A lysine on a helix of the target, a DUF469 domain-containing protein from Vibrionaceae, lay between a small hydrophobic patch and a group of acidic residues, and the starting antibody Fv met it with two carboxylates. All structures and binding effects reported here were predicted by computation, and none was measured in a laboratory.

Target: MSSNRSKRLRKKLYLDEFAVFGFVISLKLNTDSDGALEEFIESLAEFAESRHLLVGGGGINRIELVLGSSLRFGSATDQDRLAIKQWVESREEADIVDIGALIDLHQLTLDD

Starting design: VH: QVQLQESGPGLVKPSETLSLTCTVSGFTDNGADWHWVRQAPGKGLEWLGVIELGDITTYNTPFTSRLTISVDTSKNQFSLKLSSVTAADTAVYYCARYGNRAADHWGQGTLVTVSS VL: EIVLTQSPDFQSVTPKEKVTITCRASQSVGKFLHWYQQKPDQSPKLLIKHKTRLESGIPSRFSGSGSGTDFTLTINSLEAEDAATYYCQQGYGDPYTFGQGTKLEIK

Predicted structure:
């Protein structure tokens, strides 16, 4: 028997038409400087903001970052994945290891 | 240990569509891009286009109306179709894997001749 | 479109000599200048990625240098098997472009 959740409940739980999608990128750093790392991450965050994306996550040598829309019920798009990929590729500080497909960001939280 | 192999007809008639397939074997990562590059006999390398992130394509300007690059992930293949060919399209066609914008793996190349 | 101009177009070289091939870009390409070797009837092979990074399995006699718009491939102590055509390629802007090539022959 399928669940018939109300619109209000689907909205609170980020389900169905309120699902929010983002993606994960994995980077390998080409720099030994902690200052250069911080500047790189700040620059990436600024570029992401220009596309209405927020960046979270971290690491030391291999960095994994989650990108999602800055809008409550907005989702990242494949064009955002491409733009971020191209921006990172243009930088000397890091090489791309992996760019993940769009995933439901709130389903990952529920599975923890 | 990525390997690429082009396949398709070596002879195509003018005005018809050139169709090639690149079969990919070995490990691939999600950061890789799949490109087509060609080389006319005795000439240099010419970049044709790319398919990246599974379905996002970019084509070199002269080819935007004639070129289609596509992928079939179930077969580990990506393909090139070039419509309305002329003798100027006679070339060796290479498929290539790009990593961080450099072509680090190439197929062996396949000669396609456009002739009546 | 970013134009890459190589020099020289052709060079005949004695073994053990130093060879220098240049690539000039019509605009800055950042780190995205790469060098390929293509032997007769073979596919291109990536030698150097990102201006200076030597690919695995490439002999250390090959090196790359340069920045901005001016780049150089150097072969120290040329070997007979280095007879090939060399291409630079930029991956900074769409479309990606190649230089016209530099053919090296052994005297």
């Amino acid at each position: 028997m399928s669940s018939n959740r109300s619109k209000r409940l689907r909205k609170k739980l980020y389900l169905d038409e309120f699902a929010v999608f983002g993606f994960v990128i994995s980077l390998k750093l080409n720099t030994d400087s902690d200052g250069a790392l911080e500047e790189f991450i700040e620059s990436l965050a600024e570029f992401a903001e220009s596309r209405h994306l927020l960046v979270g996550g971290g690491g030391i040598n291999r960095i994994e970052l989650v990108l999602g829309s800055s809008l409550r019920f907005g989702s990242a798009t494949d064009q955002d994945r491409l733009a971020i990929k191209q921006w990172v590729e243009s930088r000397e500080e890091a090489d791309i290891v992996d760019i993940g497909a769009l995933i439901d960001l709130h389903q990952l939280t529920l599975d923890d | 240990q990525v390997q690429l192999q082009e396949s398709g007809p070596g002879l195509v008639k003018p005005s018809e569509t050139l169709s090639l397939t690149c079969t990919v074997s070995g490990f691939t990562d999600n950061g890789a891009d799949w490109h087509w590059v060609r080389q006319a006999p005795g000439k240099g390398l010419e970049w044709l286009g790319v398919i990246e992130l599974g379905d996002i394509t970019t084509y070199n300007t002269p080819f935007t109306s004639r070129l289609t690059i596509s992928v079939d992930t179930s077969k580990n293949q990506f393909s090139l179709k070039l419509s309305s060919v002329t003798a100027a399209d006679t070339a060796v066609y290479y498929c290539a894997r790009y990593g961080n914008r450099a072509a680090d793996h190439w197929g062996q190349g396949t000669l396609v001749t456009v002739s009546s | 479109e970013i134009v890459l101009t190589q020099s020289p177009d052709f060079q005949s070289v004695t073994p053990k000599e130093k060879v220098t091939i240049t690539c000039r870009a019509s605009q800055s390409v950042g780190k995205f200048l790469h060098w390929y070797q293509q032997k007769p009837d073979q596919s291109p092979k990536l030698l150097i990625k990102h201006k200076t990074r030597l690919e695995s399995g490439i002999p250390s006699r090959f090196s790359g240098s340069g920045s901005g718009t001016d780049f150089t491939l150097t072969i120290n102590s040329l070997e007979a098997e280095d007879a090939a055509t060399y291409y630079c390629q930029q991956g900074y802007g769409d479309p990606y472009t190649f230089g016209q090539g530099t053919k090296l022959e052994i005297k």

Binder residues are marked HC (heavy chain) or LC (light chain) and numbered sequentially along each chain. Unmarked residues, such as that lysine, Lys85, belong to the target. Each step was compared with its parent, the best design up to that point.

The first step, HC G31K + LC F32N + LC H50F, ranked about level with the parent. HC Lys31 in CDR-H1 packed against Ile96 and Val97, which the glycine had only grazed. LC Asn32 traded packing on Glu89 for a hydrogen bond to the Ser90 backbone, and LC Phe50 lay against Ser90, Arg91 and Glu92. These gains may have been offset in CDR-H3, where HC Asn100 lost its contacts and HC Arg101 its salt bridge to Glu89. The parent was kept.

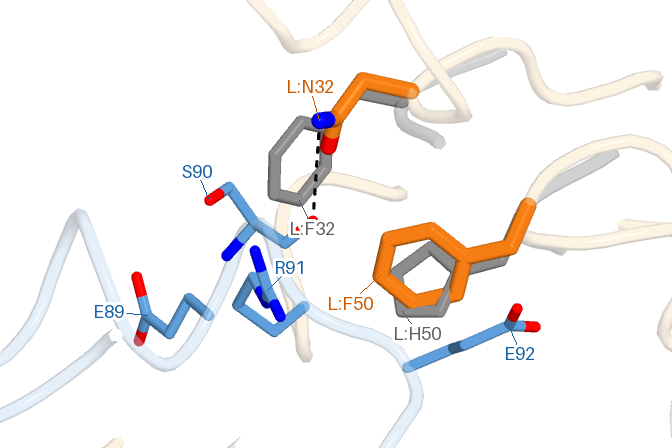
LC H50F + LC F32N near Ser90, Arg91 and Glu92, with the old binder overlaid on the new pose, old side chains gray, new ones orange and target residues blue. Only one of the repeated predictions is pictured each time, with dashes for its possible hydrogen bonds; a bond that most other predictions lack is treated as absent in the text.

LC K31Y + LC F32R + LC K51N left computed binding essentially unchanged. In CDR-L1, the tyrosine and arginine added hydrogen bonds to the target backbone between Glu89 and Glu92. In CDR-L2, the asparagine gave up the salt bridge from LC Lys51 to Glu92, possibly cancelling the benefit. Nothing was carried forward.

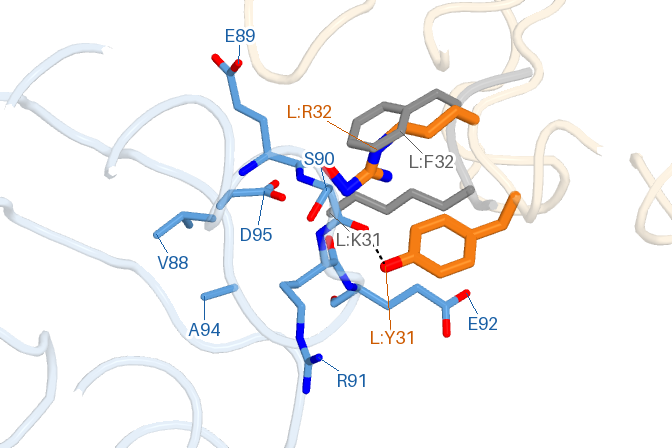
LC K31Y + LC F32R beside Glu89, Ser90, Arg91 and Glu92.

HC N100Y + HC R101S + LC F32H ranked far worse. In the parent, HC Asn100 hydrogen-bonded to the Ile96 backbone, HC Arg101 engaged Glu89 and the Gln86 backbone, and LC Phe32 rested on Glu89 and Ser90. The variant could not be placed reliably, so disruption of those polar CDR-H3 contacts was only an inferred cause.

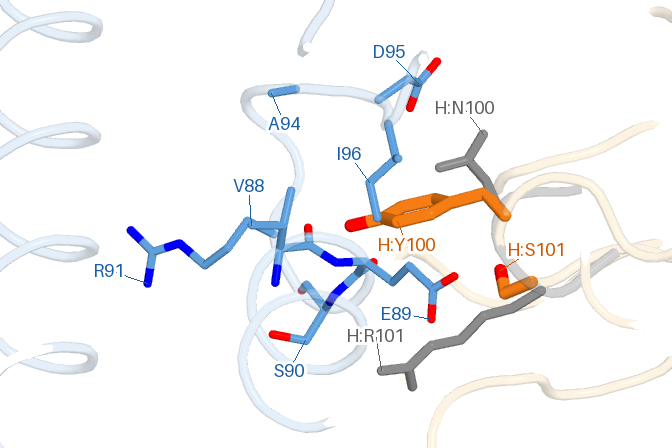
HC N100Y + HC R101S overlaid on the parent's pose, near Glu89, Asp95 and Ile96.

With HC N30Y + LC K31D, computed binding went down. HC Asn30 had hydrogen-bonded to Asp98, and LC Lys31 had lain against Arg91 and Glu92. No dependable structure emerged, but a carboxylate so near Glu92 could have been repelled.

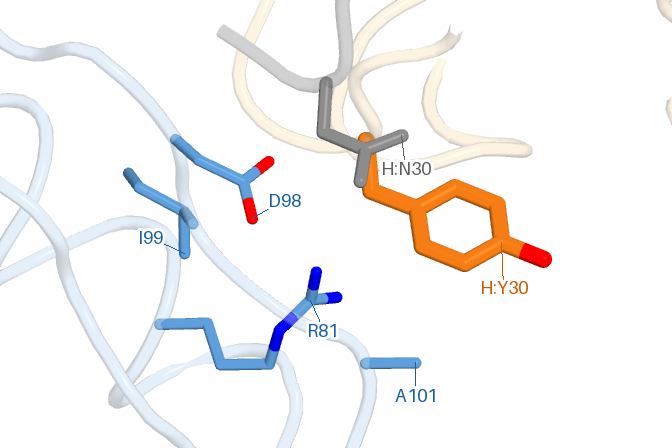
HC N30Y near Arg81, Asp98 and Ile99.

HC D33P + HC N100G + HC R101K was predicted to destabilize the complex greatly. The proline removed the carboxylate that had paired with Lys85, and the glycine removed a side chain resting on Asp95. Lysine preserved the charge of HC Arg101 but not its branched hydrogen-bonding group. The new geometry was uncertain, and the effects could not be separated.

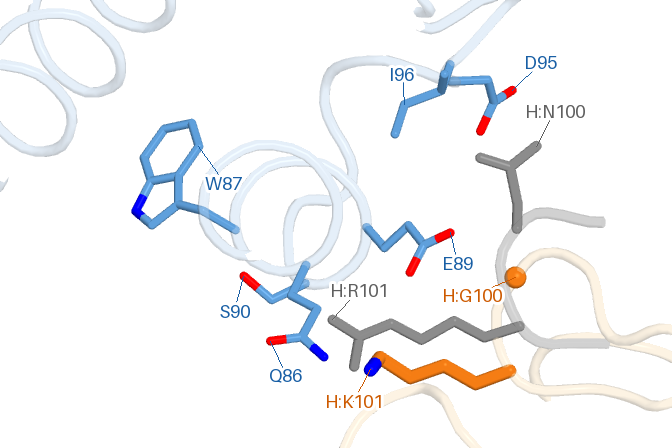
HC R101K + HC N100G near Gln86, Glu89, Asp95 and Ile96.

HC L53V + HC N100R made no clear difference to the ranking. HC Arg100 formed salt bridges with Glu92 and Asp95 and hydrogen bonds to the Arg91 and Ala94 backbones, a good match for this acidic area. However, the shorter valine in CDR-H2 no longer reached Lys85 or Ile99, and HC Glu52 and HC Arg101 lost their salt bridges. Gains and losses apparently balanced, and the parent stayed.

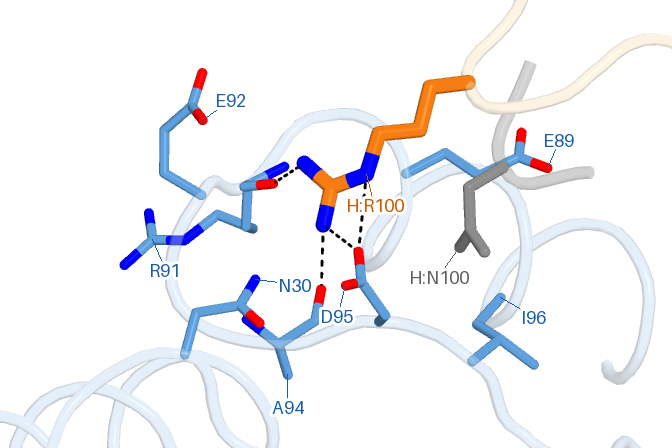
HC N100R among Glu89, Arg91, Glu92, Ala94 and Asp95.

The HC D33L + HC R101Y variant was predicted to bind much more weakly. Both replacements removed a charge that had formed a salt bridge with the target helix, at Lys85 and Glu89 respectively. Lost charge pairing was a plausible cause, although the variant's own contacts were unresolved.

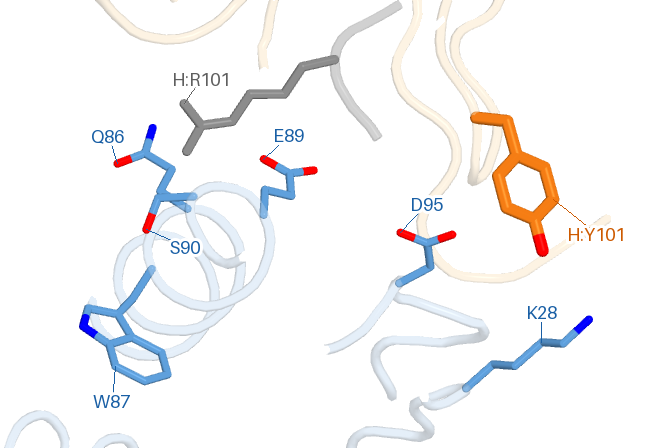
HC R101Y overlaid on the parent's pose, near Gln86, Glu89 and Ser90.

HC D29L + HC E52S + HC R101L ranked lower. HC Asp29 had only skimmed Val97, whereas HC Glu52 had paired with Lys85 and HC Arg101 with Glu89. Leucine could not reproduce the arginine's polar contacts, which may have mattered, but there was no trustworthy model to confirm it.

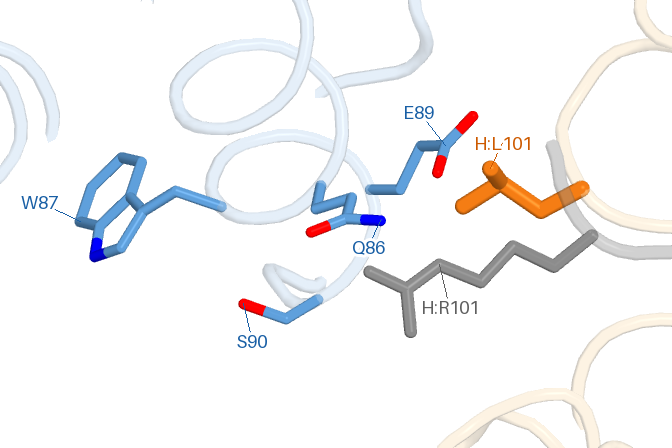
HC R101L overlaid on the parent's pose, beside Gln86 and Glu89.

Computed binding fell sharply with HC L53D + LC F32R. HC Leu53 had nestled among Arg81, Leu82, Lys85 and Ile99, and LC Phe32 against Glu89 and Ser90. Because LC F32R had been tolerated in another combination, uncompensated loss of the leucine's packing was the likelier cause. The variant's position on the target remained unclear.

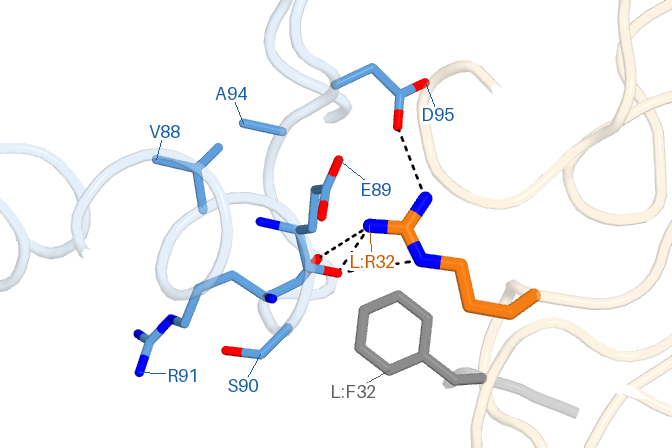
LC F32R near Glu89, Ser90 and Arg91.

HC L53D + HC R101K + LC K51R ranked far lower. The two basic replacements kept their charges but changed the shape of the groups that had paired with Glu89 and Glu92. Together with the missing leucine, this may have disturbed several parts of the interface at once, though no binding mode could be assigned.

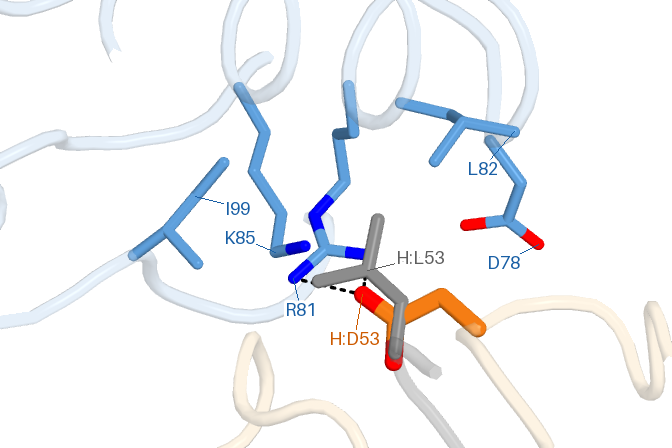
HC L53D near Asp78, Arg81, Leu82, Lys85 and Ile99.

HC G31A + HC E52Q + LC D94N ranked better and became the parent. HC Ala31 packed against Ile96 and Asp98, on a strand the glycine had scarcely reached. HC Gln52 exchanged the salt bridge to Lys85 for packing on Leu82, while HC Asp33 still paired with the lysine. LC position 94, in CDR-L3, had no steady contact before or after. Closer packing and less negative charge near an acidic surface could both have helped, but no replacement was tested alone.

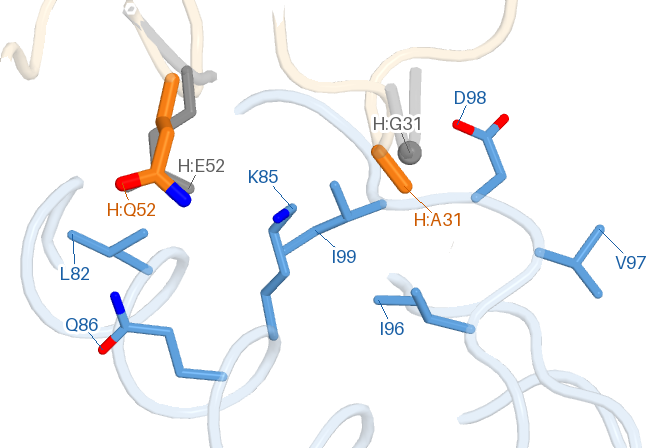
HC G31A + HC E52Q with Leu82, Lys85, Ile96 and Asp98.

HC N30D + LC F32L was predicted to bind more tightly, and both replacements were carried forward. HC Asp30 retained the backbone hydrogen bond to Asp98 and the packing on Ile99, although it brought a like charge near Asp98. LC Leu32 made less contact with Glu89 and Ser90 than the phenylalanine had. Apart from a new backbone hydrogen bond between HC Ala31 and Lys85, the contacts did little to explain the gain.

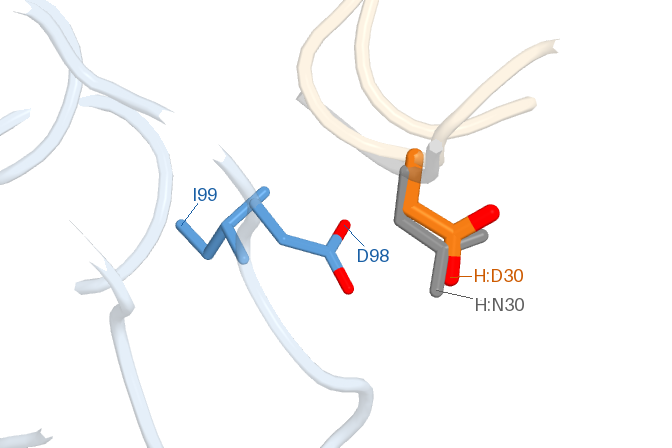
HC N30D beside Asp98 and Ile99.

HC A32L + HC G99R + HC A103L ranked far worse than this parent. None of the three small residues had been in steady contact with the target, and the variant had no reliable placement. Contacts therefore gave no explanation, though the combined bulk might have distorted CDR-H1 and CDR-H3.

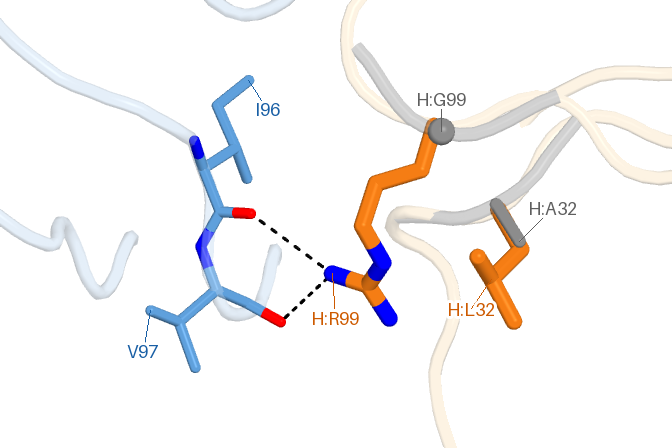
HC G99R + HC A32L near Ile96 and Val97.

The ranking held about steady with HC Q52Y + HC L53D + LC L32H. HC Tyr52 stayed on Leu82 and added a hydrogen bond to Gln86, while LC His32 bonded to the Glu89 backbone. HC Asp53 swapped packing on Arg81 and Leu82 for a salt bridge with Arg81. In this setting, new polar contacts seemed to make up for the leucine, but the parent was retained.

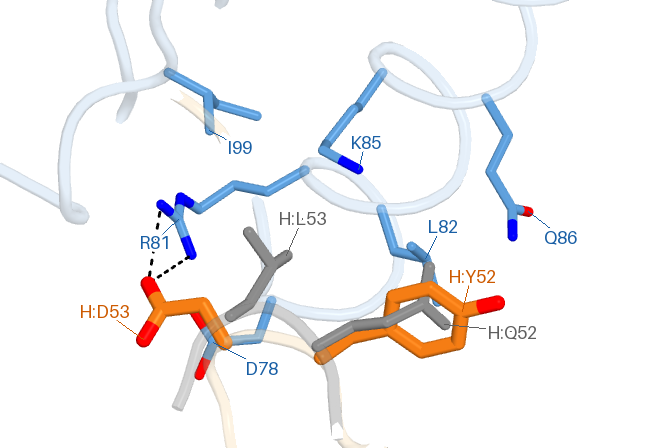
HC L53D + HC Q52Y with Arg81, Leu82 and Gln86.

Computed binding went up with HC T28I + HC Y98S + HC G99R, which became the parent. None of the old residues had contacted the target steadily, and of the new ones only HC Arg99 brushed it, at Val97. HC Asp30 left Ile99 and now paired with Arg81. Direct contacts at the replaced positions did not account for the gain, which might have reflected loop shape or added positive charge. The result also suggested that HC G99R had not been solely responsible for the earlier drop.

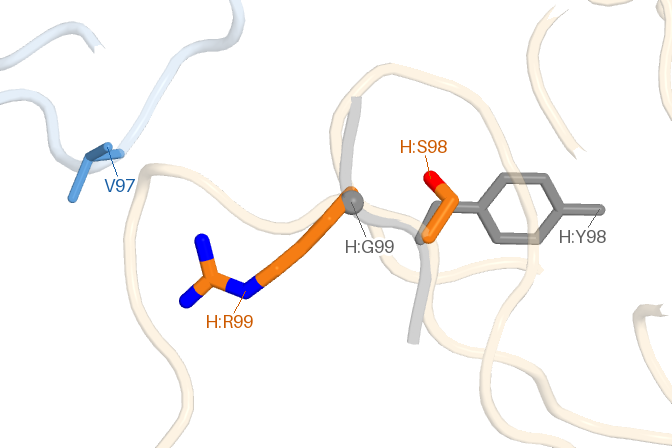
HC G99R + HC Y98S near Val97.

HC D30I + HC D33M + HC R99S was predicted to destabilize the complex severely. The two CDR-H1 aspartates had formed salt bridges with Arg81 and Lys85, which hydrophobic side chains could not supply, while HC Arg99 had made only glancing contact. Loss of those pairs was a reasonable inference, given no credible structure for the variant.

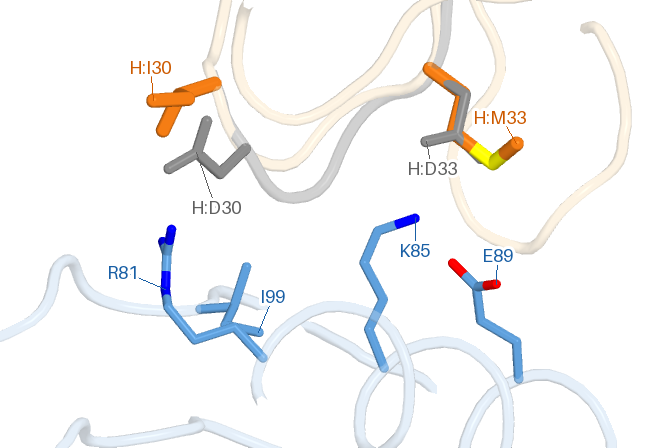
HC D30I + HC D33M overlaid on the parent's pose, near Arg81, Lys85 and Glu89.

HC R99N + HC N100Y + LC K31Q ranked much lower. LC Lys31 had paired with Asp95 and hydrogen-bonded to the Glu89 and Arg91 backbones, and HC Asn100 had fitted against Asp95 and Ile96. The modelled arrangement was too uncertain to interpret, but removing two positive charges and adding a bulky ring near Asp95 may have been costly.

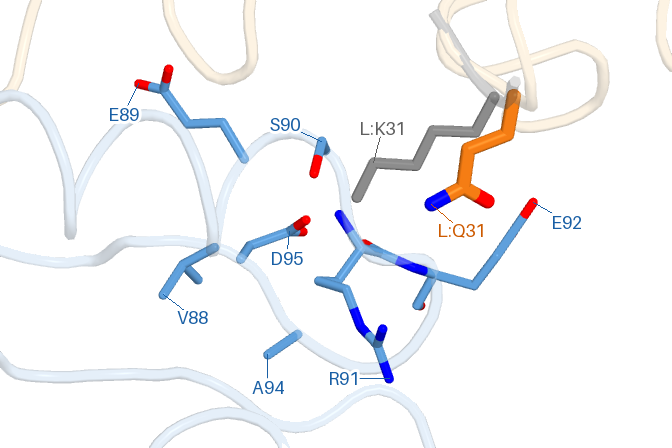
LC K31Q overlaid on the parent's pose, near Glu89, Arg91, Glu92 and Asp95.

The best design overall carried HC T28I + HC N30D + HC G31A + HC E52Q + HC Y98S + HC G99R + LC F32L + LC D94N. It ranked far better than the start, and its interface was predicted with moderate confidence.

Final design: VH: QVQLQESGPGLVKPSETLSLTCTVSGFIDDAADWHWVRQAPGKGLEWLGVIQLGDITTYNTPFTSRLTISVDTSKNQFSLKLSSVTAADTAVYYCARSRNRAADHWGQGTLVTVSS VL: EIVLTQSPDFQSVTPKEKVTITCRASQSVGKLLHWYQQKPDQSPKLLIKHKTRLESGIPSRFSGSGSGTDFTLTINSLEAEDAATYYCQQGYGNPYTFGQGTKLEIK

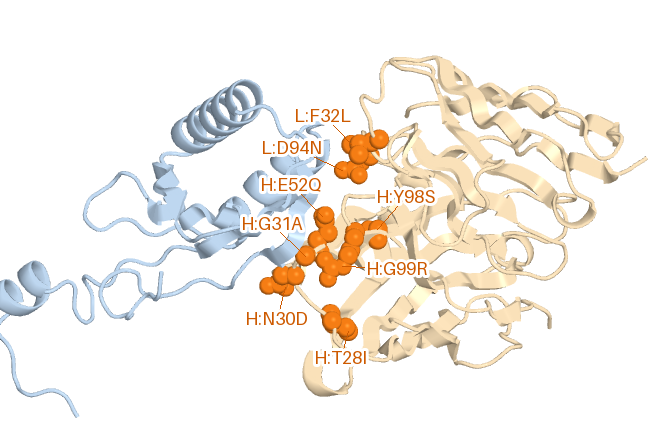
The whole final complex, with the target pale blue, the binder pale orange and side chains that differ from the start as orange spheres.

The predictions favored a binder that matched each zone of the site. Aspartates at HC 30 and 33 met the basic Arg81 and Lys85. Uncharged side chains covered the patch around Leu82, namely HC Gln52, HC Leu53 and HC Ile56, with a small alanine at HC 31 near the adjoining strand. A hydrogen-bonding side chain at HC 100 engaged the target backbone, with asparagine retained and arginine tolerated. The acidic Glu89, Glu92 and Asp95 called for basic partners: HC Arg101, LC Lys31, LC Lys51 and LC Arg53. LC 32 accepted varied side chains.

The predictions disfavored every combination that replaced HC Asp33 or HC Arg101, put tyrosine or glycine at HC 100, or put aspartate or glutamine at LC 31. They also argued against enlarging HC 32, 99 and 103 together, and against an aspartate at HC 53 without compensating contacts. Because replacements always came in groups, these preferences were firmer for the combinations than for any single residue.